# Side-chain replacements in an antibody Fv against a MABP domain-containing protein

The target was a MABP domain-containing protein from Actinomycetes, possibly a single domain of it: MAVTNITILEGQDQPPPPGWHKDPTDLNKGAGGAYLYLAFETDGSEEAVSDIYFLLSKEQDPPDGYIKIDTDLNKGAGGAYIYLTFTRTADYAPIQYLTVVSSSDPNANAPDGYTRIDVDLNKGAGGKYIYLCYRK

The starting binder was an antibody Fv: VH: QVQLVQSGAEVKKPGASVKVSCKASGYTSTDRYIHWVRQAPGQGLEWMGRIYFASGSTKYAPRLQDRVTMTRDTSTSTVYMELSSLRSEDTAVYYCARIRAAGLSYWGQGTTVTVSS VL: DVVMTQSPLSLPVTLGQPASISCKSSQSLLDYRAISSLNWFQQRPGQSPRRLIYEGSNRASGVPDRFSGSGSGTDFTLKISRVEAEDVGVYYCMQNFFAPMTFGQGTRLEIK

Predicted starting complex, target first:
């Protein structure tokens, strides 16, 4: 099983594409602004996603070979600009699954078997600490 | 094996334009940036801009943005750099390059452009 | 634009002796993973540039282990532990963290 695609859903009740997984956590939880949710496909037709890198500025280009999702993850919340990018290079191990952690603790651990990406997706906006976690 | 093969040397007069091509082979994906970097005789490397091959999206160095245009042709896996209103100081070797976040970089062989009256 | 400043600009070295090149960035290149987007390129006479080091300290495939990169944030160093004749050329640092990408001025390494 591997993650093959990622998108950001805008809107509180926006369903994921058919057959995709939607994480229930609002990425702007407690901060105001747009309702944003992680959605991803497993075992789709594309090559496996193998790495995720966050851009913390509108002025950054993605690293070569990374695809940018143009949605600002702090949209409407007044925080730092944050963009998700991902790559499908075979040079890295496939990501098998994704989950989102929401906590009042900035040091909240990822679930067992997951790696936490050390970027608060709610940075500068107030509200909960929000982290994307992946399992390889 | 990844290769970038550039078009041949050019001699131009001031005020003219030049269009240099860069054909890529050995790639399996369109999710790549192709950069253009030039080097005047005896000088260092100057980044000119880049194009994202999948969408054709471009970003140019501010001091060149009024004169440079980058395009691509997905059917031939080729990118193009066009520099207009040429001046003698545009005499340089022009490189196309793929510069990944990690690992090897891949460079074309270079295209010499000479601007003389 | 991020200014990359190299020193020295000219580096005569005796064969078999070490060489060291400094590169300073006008802004920190350190990301949230504690990785600095700093690269070292070698350009031999008449050739296209070749990446030696990426992310501050990682050698690209096929680069001899006598080349090493160190430093973080704003201050970086390329070292060659024992200079060989084939090392003659110009060395550039380059940052690819901020757009536009920017290069240092280059350091010309020569055998004296």

The site comprised a target strand from Asp51 to Leu55, the following acidic loop from Leu56 to Tyr66, and a neighbouring segment from Ile117 to Val119. Residues are numbered sequentially along each chain, not by an antibody scheme.

All structures and outcomes were computed, and experiments might show different effects. Each variant was made from and compared with the template, the best design up to that point.

## The strand and the acidic loop

The first variant carried light Tyr32His, in CDR-L1. The tyrosine had rested against target Tyr53, Phe54, Ile117 and Val119 and hydrogen-bonded to the Phe54 backbone. Here the replacement was predicted to lower binding sharply, and the starting design remained the template. The complex could not be modelled reliably. Histidine, being shorter and more polar, probably could not both cover this hydrophobic patch and reach the backbone.

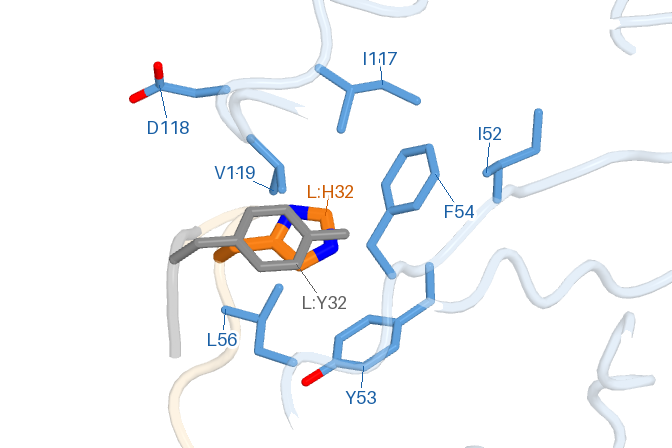
Light Tyr32His is shown with the old side chain in gray, the new one in orange, and target residues including Tyr53, Phe54, Ile117 and Val119 in blue. The close-ups each come from a single predicted structure, whose polar contacts are dashed; the text goes by what most predictions agree on, which may be fewer bonds.

The next variant combined heavy Tyr52Ile in CDR-H2 with heavy Ile99Arg and Ala101Tyr in CDR-H3. The original residues had only grazed the target, the first at Ile67, the second at Asp64 and the third at Pro63 and Asp64. Predicted binding deteriorated, and the template was retained. With no dependable structure, the loss could not be traced to any one replacement.

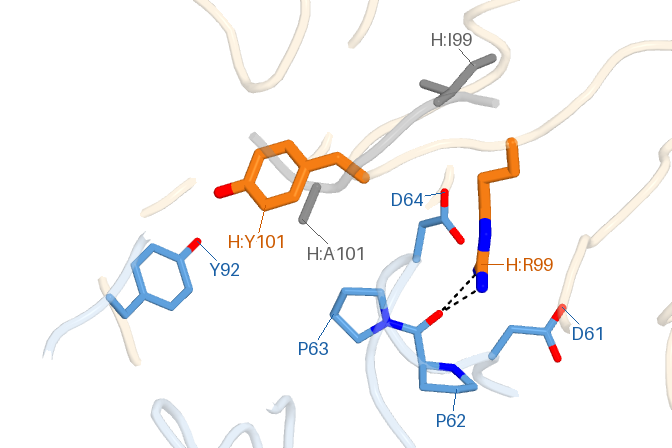
Heavy Ala101Tyr and Ile99Arg are shown with target Asp61 to Asp64 and Tyr92.

Heavy Ala101Arg was then made alone, removing the small side chain beside target Pro63 and Asp64. Carrying it, the binder was expected to attach more firmly, and this variant became the template. The arginine lay against target Tyr53 and Pro63, apparently long enough to span strand and loop. Light Arg33 also gained a salt bridge to target Asp51 and a hydrogen bond to the Ile52 backbone, while heavy Tyr33 lost its packing with target Pro62. Part of the benefit may therefore have come from better seating of CDR-L1.

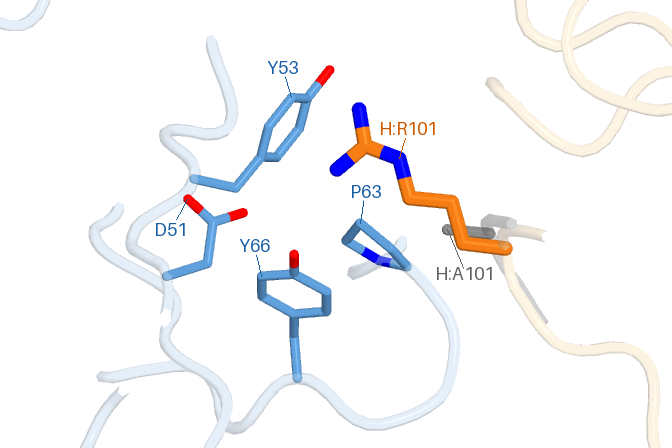
Heavy Ala101Arg is shown with target Asp51, Tyr53, Pro63 and Tyr66.

Light Arg33Asn replaced the arginine that now bonded to target Asp51 and Ile52 and leaned on Tyr53. Here the replacement lowered predicted binding and was not kept. Asparagine merely brushed Tyr53. Short and uncharged, it could not form the salt bridge, and the missing polar bonds plausibly accounted for the decline.

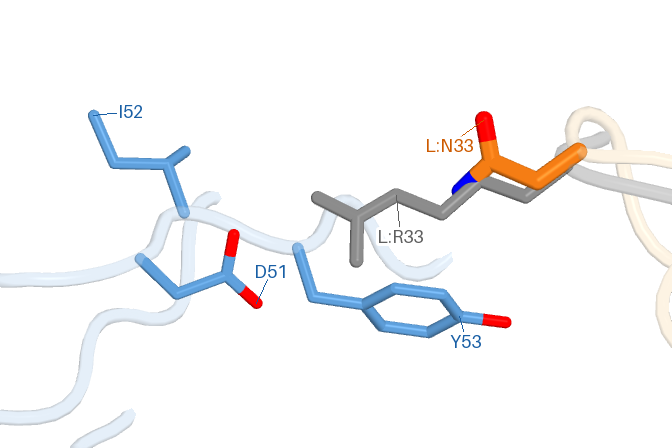
Light Arg33Asn is shown with target Asp51, Ile52 and Tyr53.

## Heavy-chain salt bridges

Heavy Arg50Asp reversed the charge of a CDR-H2 residue that had paired with target Asp61. Computed binding deteriorated greatly, and the template stood. No reliable arrangement of the complex emerged. The likely cause was that an attraction had given way to repulsion between two carboxylates, next to an already acidic loop.

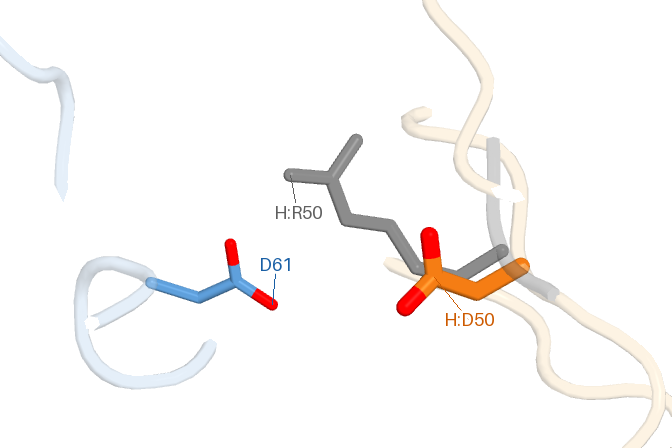
Heavy Arg50Asp is shown with target Asp61.

Heavy Arg100Lys exchanged one basic residue for another in CDR-H3, where the arginine had formed a salt bridge with target Asp91. Carrying lysine, the binder was expected to attach about as firmly as before, and the template kept its arginine. The lysine lay against target Asp64 instead. With acidic residues in more than one direction, the particular pairing with Asp91 seemed dispensable.

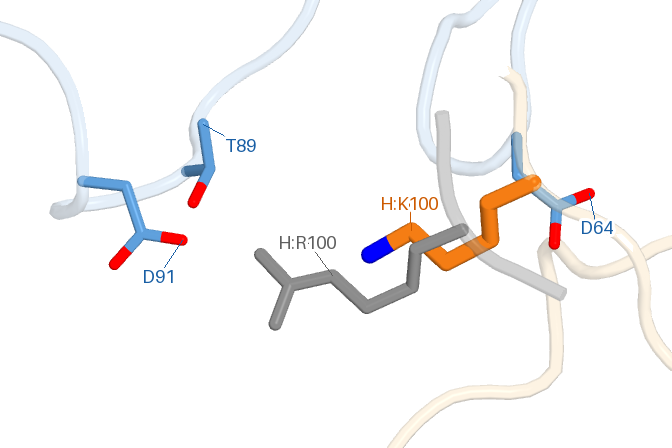
Heavy Arg100Lys is shown with target Asp64, Thr89 and Asp91.

## The light-chain loops and their heavy-chain neighbours

Heavy Ile99Asn, light Tyr32Val and light Ala99His were introduced together. The isoleucine had skimmed target Asp64, and the tyrosine had covered the hydrophobic patch, including Leu56, while bonding to Phe54. The alanine, in CDR-L3, had shared a backbone-to-backbone hydrogen bond with target Glu59. Here the replacements were predicted to lower binding severely, and none was retained. The binder could not be placed with confidence. Valine lacks the tyrosine's ring and hydroxyl, making it a plausible cause, although its effect was not isolated.

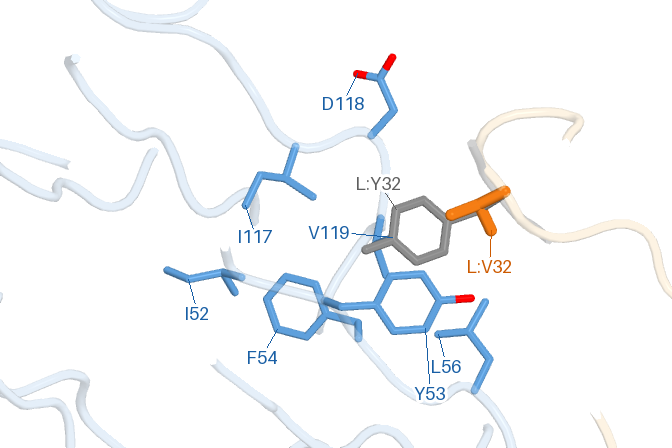
Light Tyr32Val is shown laid onto the template's pose, with target residues including Tyr53, Phe54, Leu56 and Val119.

Another variant joined heavy Leu104Arg with light Arg33Asn and Phe97Leu. The leucine had made no consistent target contact, the arginine had held target Asp51 to Tyr53, and the phenylalanine had rested on target Gln60. Modelled binding deteriorated markedly, leaving the template unchanged.

The binder shifted on the target. Light Asn33 now touched target Tyr53, Phe54 and Val119 and bonded to the Phe54 backbone, light Leu97 had no stable partner, and heavy Arg104 just reached target Asp91. Contacts formed with target Pro62 and Tyr92, but light Tyr32 lost its packing with target Tyr53 and Ile117, and heavy Lys59 its salt bridge with target Asp61. The new contacts apparently did not repay those surrendered.

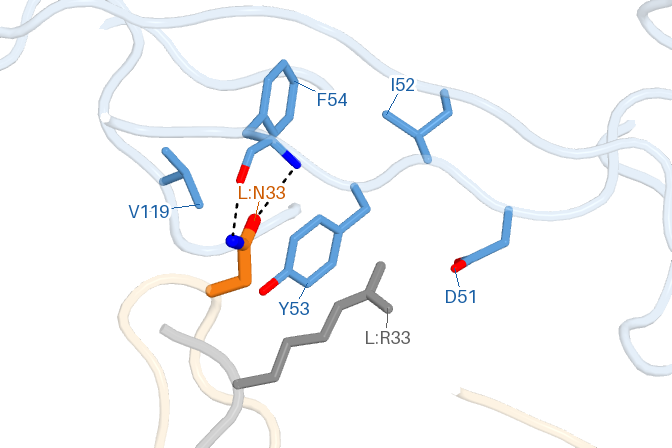
Light Arg33Asn is shown with target Asp51 to Phe54 and Val119.

Heavy Thr30Tyr and Arg32Phe, both in CDR-H1, were next combined with light Ala99Asn. The threonine had lacked a steady partner, the arginine had grazed target Asp64, and the alanine had made its backbone bond with target Glu59. Carrying all three, the binder was predicted to attach more firmly, and it became the template.

Light Asn99 preserved the backbone bond and added a hydrogen bond to target Asp61, whereas heavy Tyr30 and Phe32 gained no contacts. Elsewhere, heavy Tyr33 settled against target Asp61 and light Phe98 against target Gln60, while heavy Lys59 lost its salt bridge to Asp61. An amide donating a hydrogen bond to a carboxylate offered a reasonable explanation, but the credit belonged to the set.

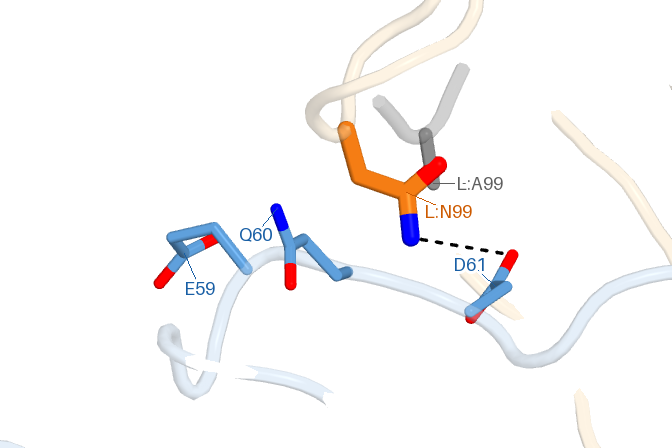
Light Ala99Asn is shown with target Glu59, Gln60 and Asp61.

Heavy Arg101Gly removed a side chain that had packed against target Tyr53 and Pro63 and, in this template, hydrogen-bonded to Tyr53. Here the replacement lowered computed binding steeply, so arginine stayed. Glycine made a backbone-to-backbone bond with target Asp64 in a shifted complex. Contacts with target Ile67 and Asp61 were regained, but light Arg33 lost its bond to target Ile52, light Phe97 left target Gln60, and heavy Arg100 no longer lay against target Asp64. These widespread changes suggested that heavy Arg101 had helped to orient the whole Fv.

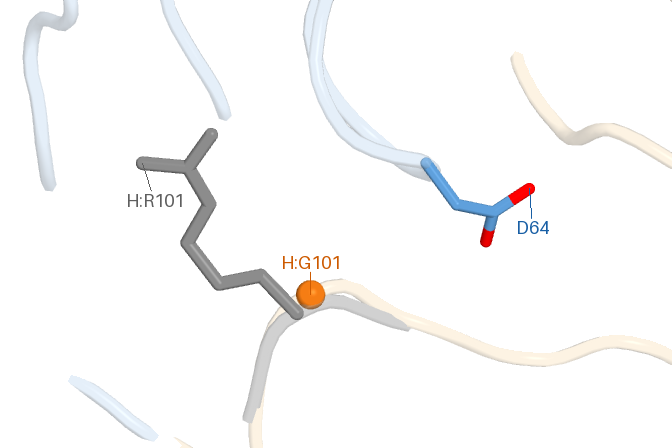
Heavy Arg101Gly is shown with target Asp64, the template being laid onto the variant's pose.

Light Met101Leu altered a CDR-L3 residue with no lasting target contact. Predicted binding improved, and the leucine was carried into the template. It had no lasting contact either, so the contacts did not explain the gain. A branched, less flexible side chain may have steadied the loop from behind.

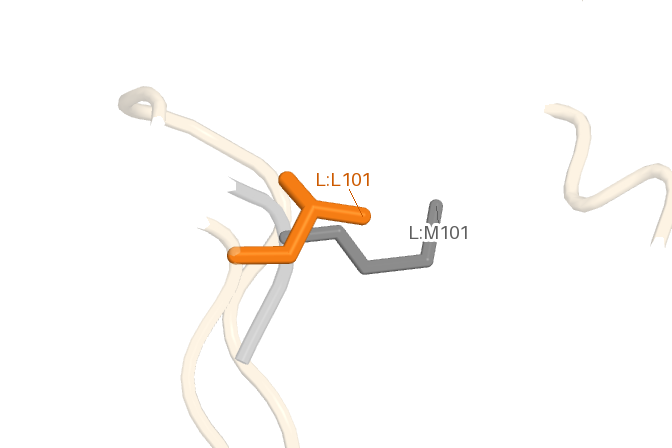
Light Met101Leu is shown, with no target residue near enough to be drawn.

## Around target Tyr53 and Asp61

Heavy Arg101Trp was combined with light Arg33His and Phe97Asn. Both arginines had touched target Tyr53, the heavy one also reaching Pro63 and the light one Asp51 and Ile52, while the phenylalanine had lain on target Gln60. Carrying these replacements, the binder was expected to attach far less firmly, and the variant was set aside. It gave no trustworthy structure. Removing two positive charges from beside an acidic surface probably contributed.

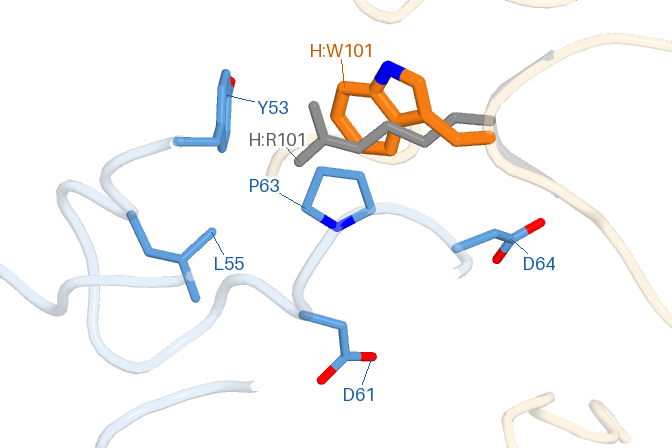
Heavy Arg101Trp is shown laid onto the template's pose, with target Tyr53, Leu55, Asp61, Pro63 and Asp64.

The following variant contained heavy Tyr33Ser, heavy Arg101Leu and light Asp31Trp. The tyrosine had rested on target Asp61 and Pro62, and the arginine and aspartate had each packed against and hydrogen-bonded to target Tyr53. Here the replacements were predicted to lower binding greatly, and the template was kept. The binder's position was uncertain. Lost hydrogen bonds, reduced packing on the loop and crowding by tryptophan were all possible causes.

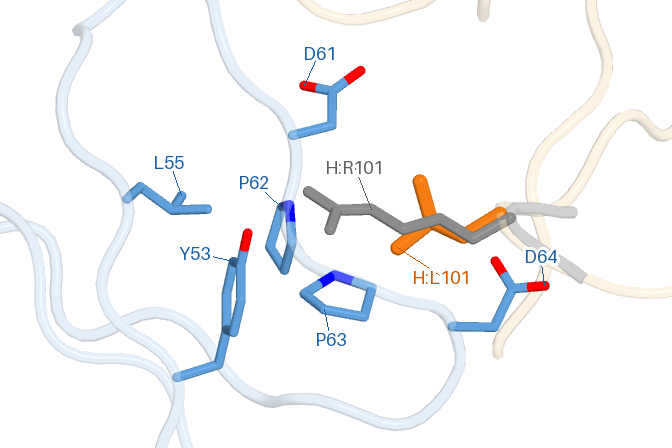
Heavy Arg101Leu is shown laid onto the template's pose, with target Tyr53, Leu55 and Asp61 to Asp64.

Light Arg33Tyr placed an aromatic ring where arginine had engaged target Asp51, Ile52 and Tyr53. Modelled binding deteriorated sharply, and arginine was retained. No contacts could be assigned reliably. Like asparagine, tyrosine could not supply the salt bridge, and its rigid bulk may also have fitted poorly against the strand.

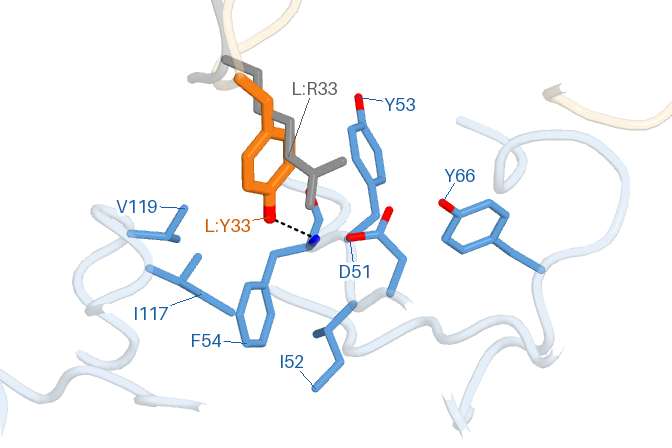
Light Arg33Tyr is shown with target residues including Asp51, Ile52, Tyr53 and Phe54.

Heavy Asp31Thr and Tyr33Met were made together with light Arg33Ile. The aspartate had skimmed target Asp64 to Tyr66, the tyrosine had covered target Asp61 and Pro62, and the arginine had held the strand. Carrying this set, the binder was predicted to attach much less firmly, and the template did not change.

Heavy Thr31 met target Gly65, heavy Met33 made a backbone hydrogen bond to target Asp64, and heavy Tyr52 picked up target Pro62. However, light Ile33 scarcely reached target Tyr53, and hydrogen bonds were lost from heavy Arg101 to Tyr53 and from heavy Lys59 to the target Lys58 backbone. The single replacements at light 33 suggested that losing this arginine caused at least part of the decline.

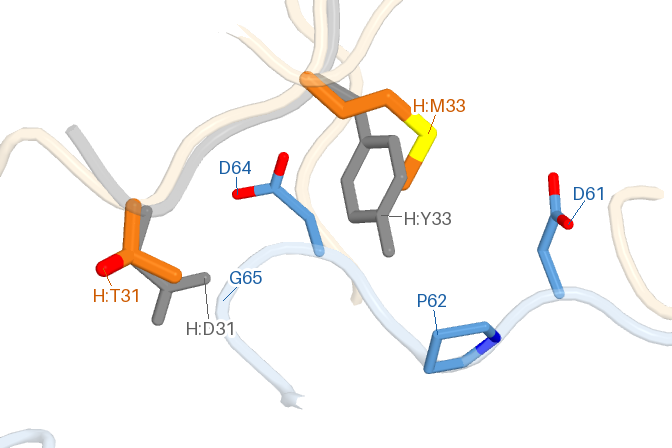
Heavy Tyr33Met and Asp31Thr are shown with target Asp61, Pro62, Asp64 and Gly65, the template being laid onto the variant's pose.

Heavy Asp31Tyr and Arg101Met were then paired with light Tyr32Arg. The original residues had, respectively, brushed target Asp64 to Tyr66, spanned target Tyr53 and Pro63, and covered the hydrophobic patch. Here the replacements lowered computed binding drastically and were discarded. No convincing complex was obtained. A charge on the hydrophobic patch and an uncharged residue at heavy 101 were both likely liabilities, but their effects could not be separated.

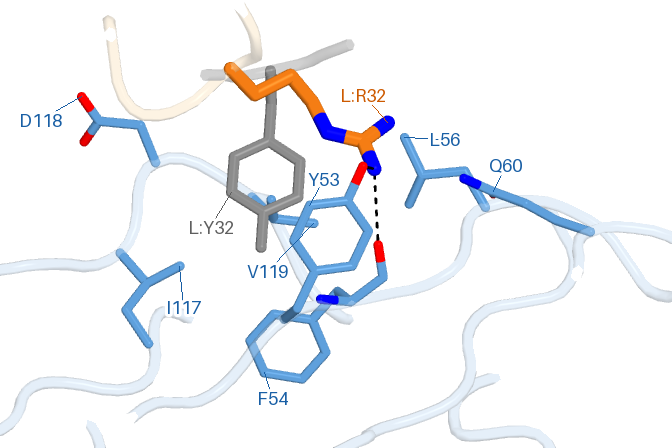
Light Tyr32Arg is shown with target residues including Tyr53, Phe54, Ile117 and Val119.

Light Asn99Tyr replaced the residue that had bonded to the backbone of target Glu59 and to target Asp61. Predicted binding deteriorated greatly, and asparagine remained. The tyrosine made no stable target contact. Although heavy Tyr33 gained contacts with target Pro62 and Asp64, heavy Lys59 and Arg101 lost their hydrogen bonds and heavy Arg100 its packing. The ring was probably too large for a position that had accommodated alanine and asparagine close to the target backbone.

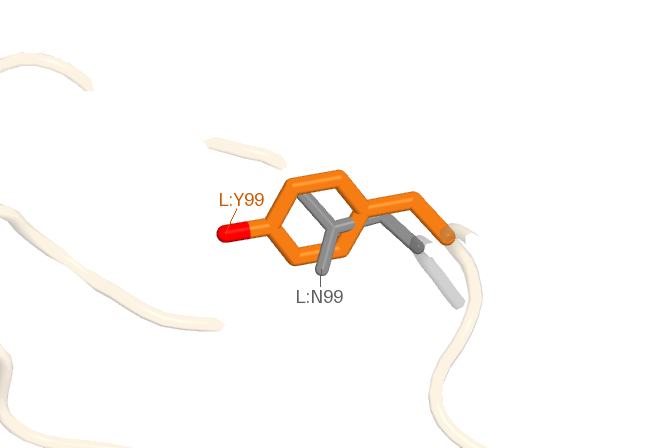
Light Asn99Tyr is shown with the template laid onto the variant's pose and no target residue near enough to be drawn.

## The whole interface

The best design carried heavy Thr30Tyr, Arg32Phe and Ala101Arg with light Ala99Asn and Met101Leu. It was predicted to bind far better than the starting design, and its interface was modelled with confidence.

Its sequence was: VH: QVQLVQSGAEVKKPGASVKVSCKASGYTSYDFYIHWVRQAPGQGLEWMGRIYFASGSTKYAPRLQDRVTMTRDTSTSTVYMELSSLRSEDTAVYYCARIRRAGLSYWGQGTTVTVSS VL: DVVMTQSPLSLPVTLGQPASISCKSSQSLLDYRAISSLNWFQQRPGQSPRRLIYEGSNRASGVPDRFSGSGSGTDFTLKISRVEAEDVGVYYCMQNFFNPLTFGQGTRLEIK

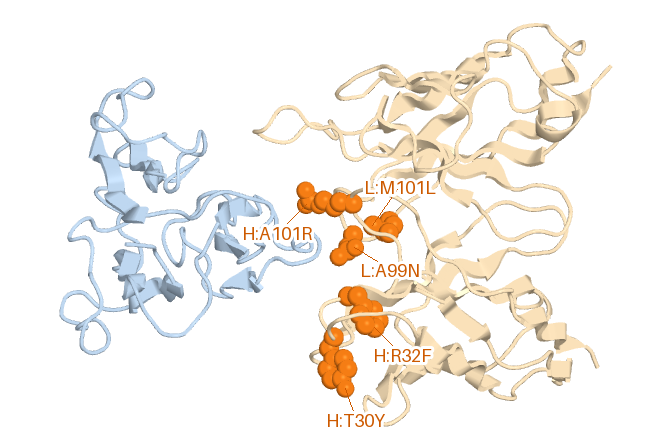
The final complex is shown with the target in pale blue, the binder in pale orange, and side chains that differ from the start as orange spheres.

Along the target strand, the predictions favored tyrosine at light 32, to cover the hydrophobic patch and bond to the Phe54 backbone, and arginine at light 33, to reach target Asp51 and Ile52. They favored another arginine at heavy 101, spanning target Tyr53 and Pro63. Light Asp31 also bonded to Tyr53, although it was never varied alone.

Along the acidic loop, they favored arginine at heavy 50, opposite target Asp61, and a compact residue at light 99, where asparagine engaged both target Glu59 and Asp61. Either arginine or lysine served at heavy 100. Heavy Tyr33 and light Phe97 and Phe98 supplied aromatic packing, and heavy Lys59 paired with target Glu59, though their separate contributions were untested. Away from the contacts, leucine was preferred to methionine at light 101.

The predictions disfavored a negative charge facing target Asp61, a bulky ring at light 99, and every tested replacement of light Tyr32, light Arg33 or heavy Arg101, even when new contacts appeared elsewhere.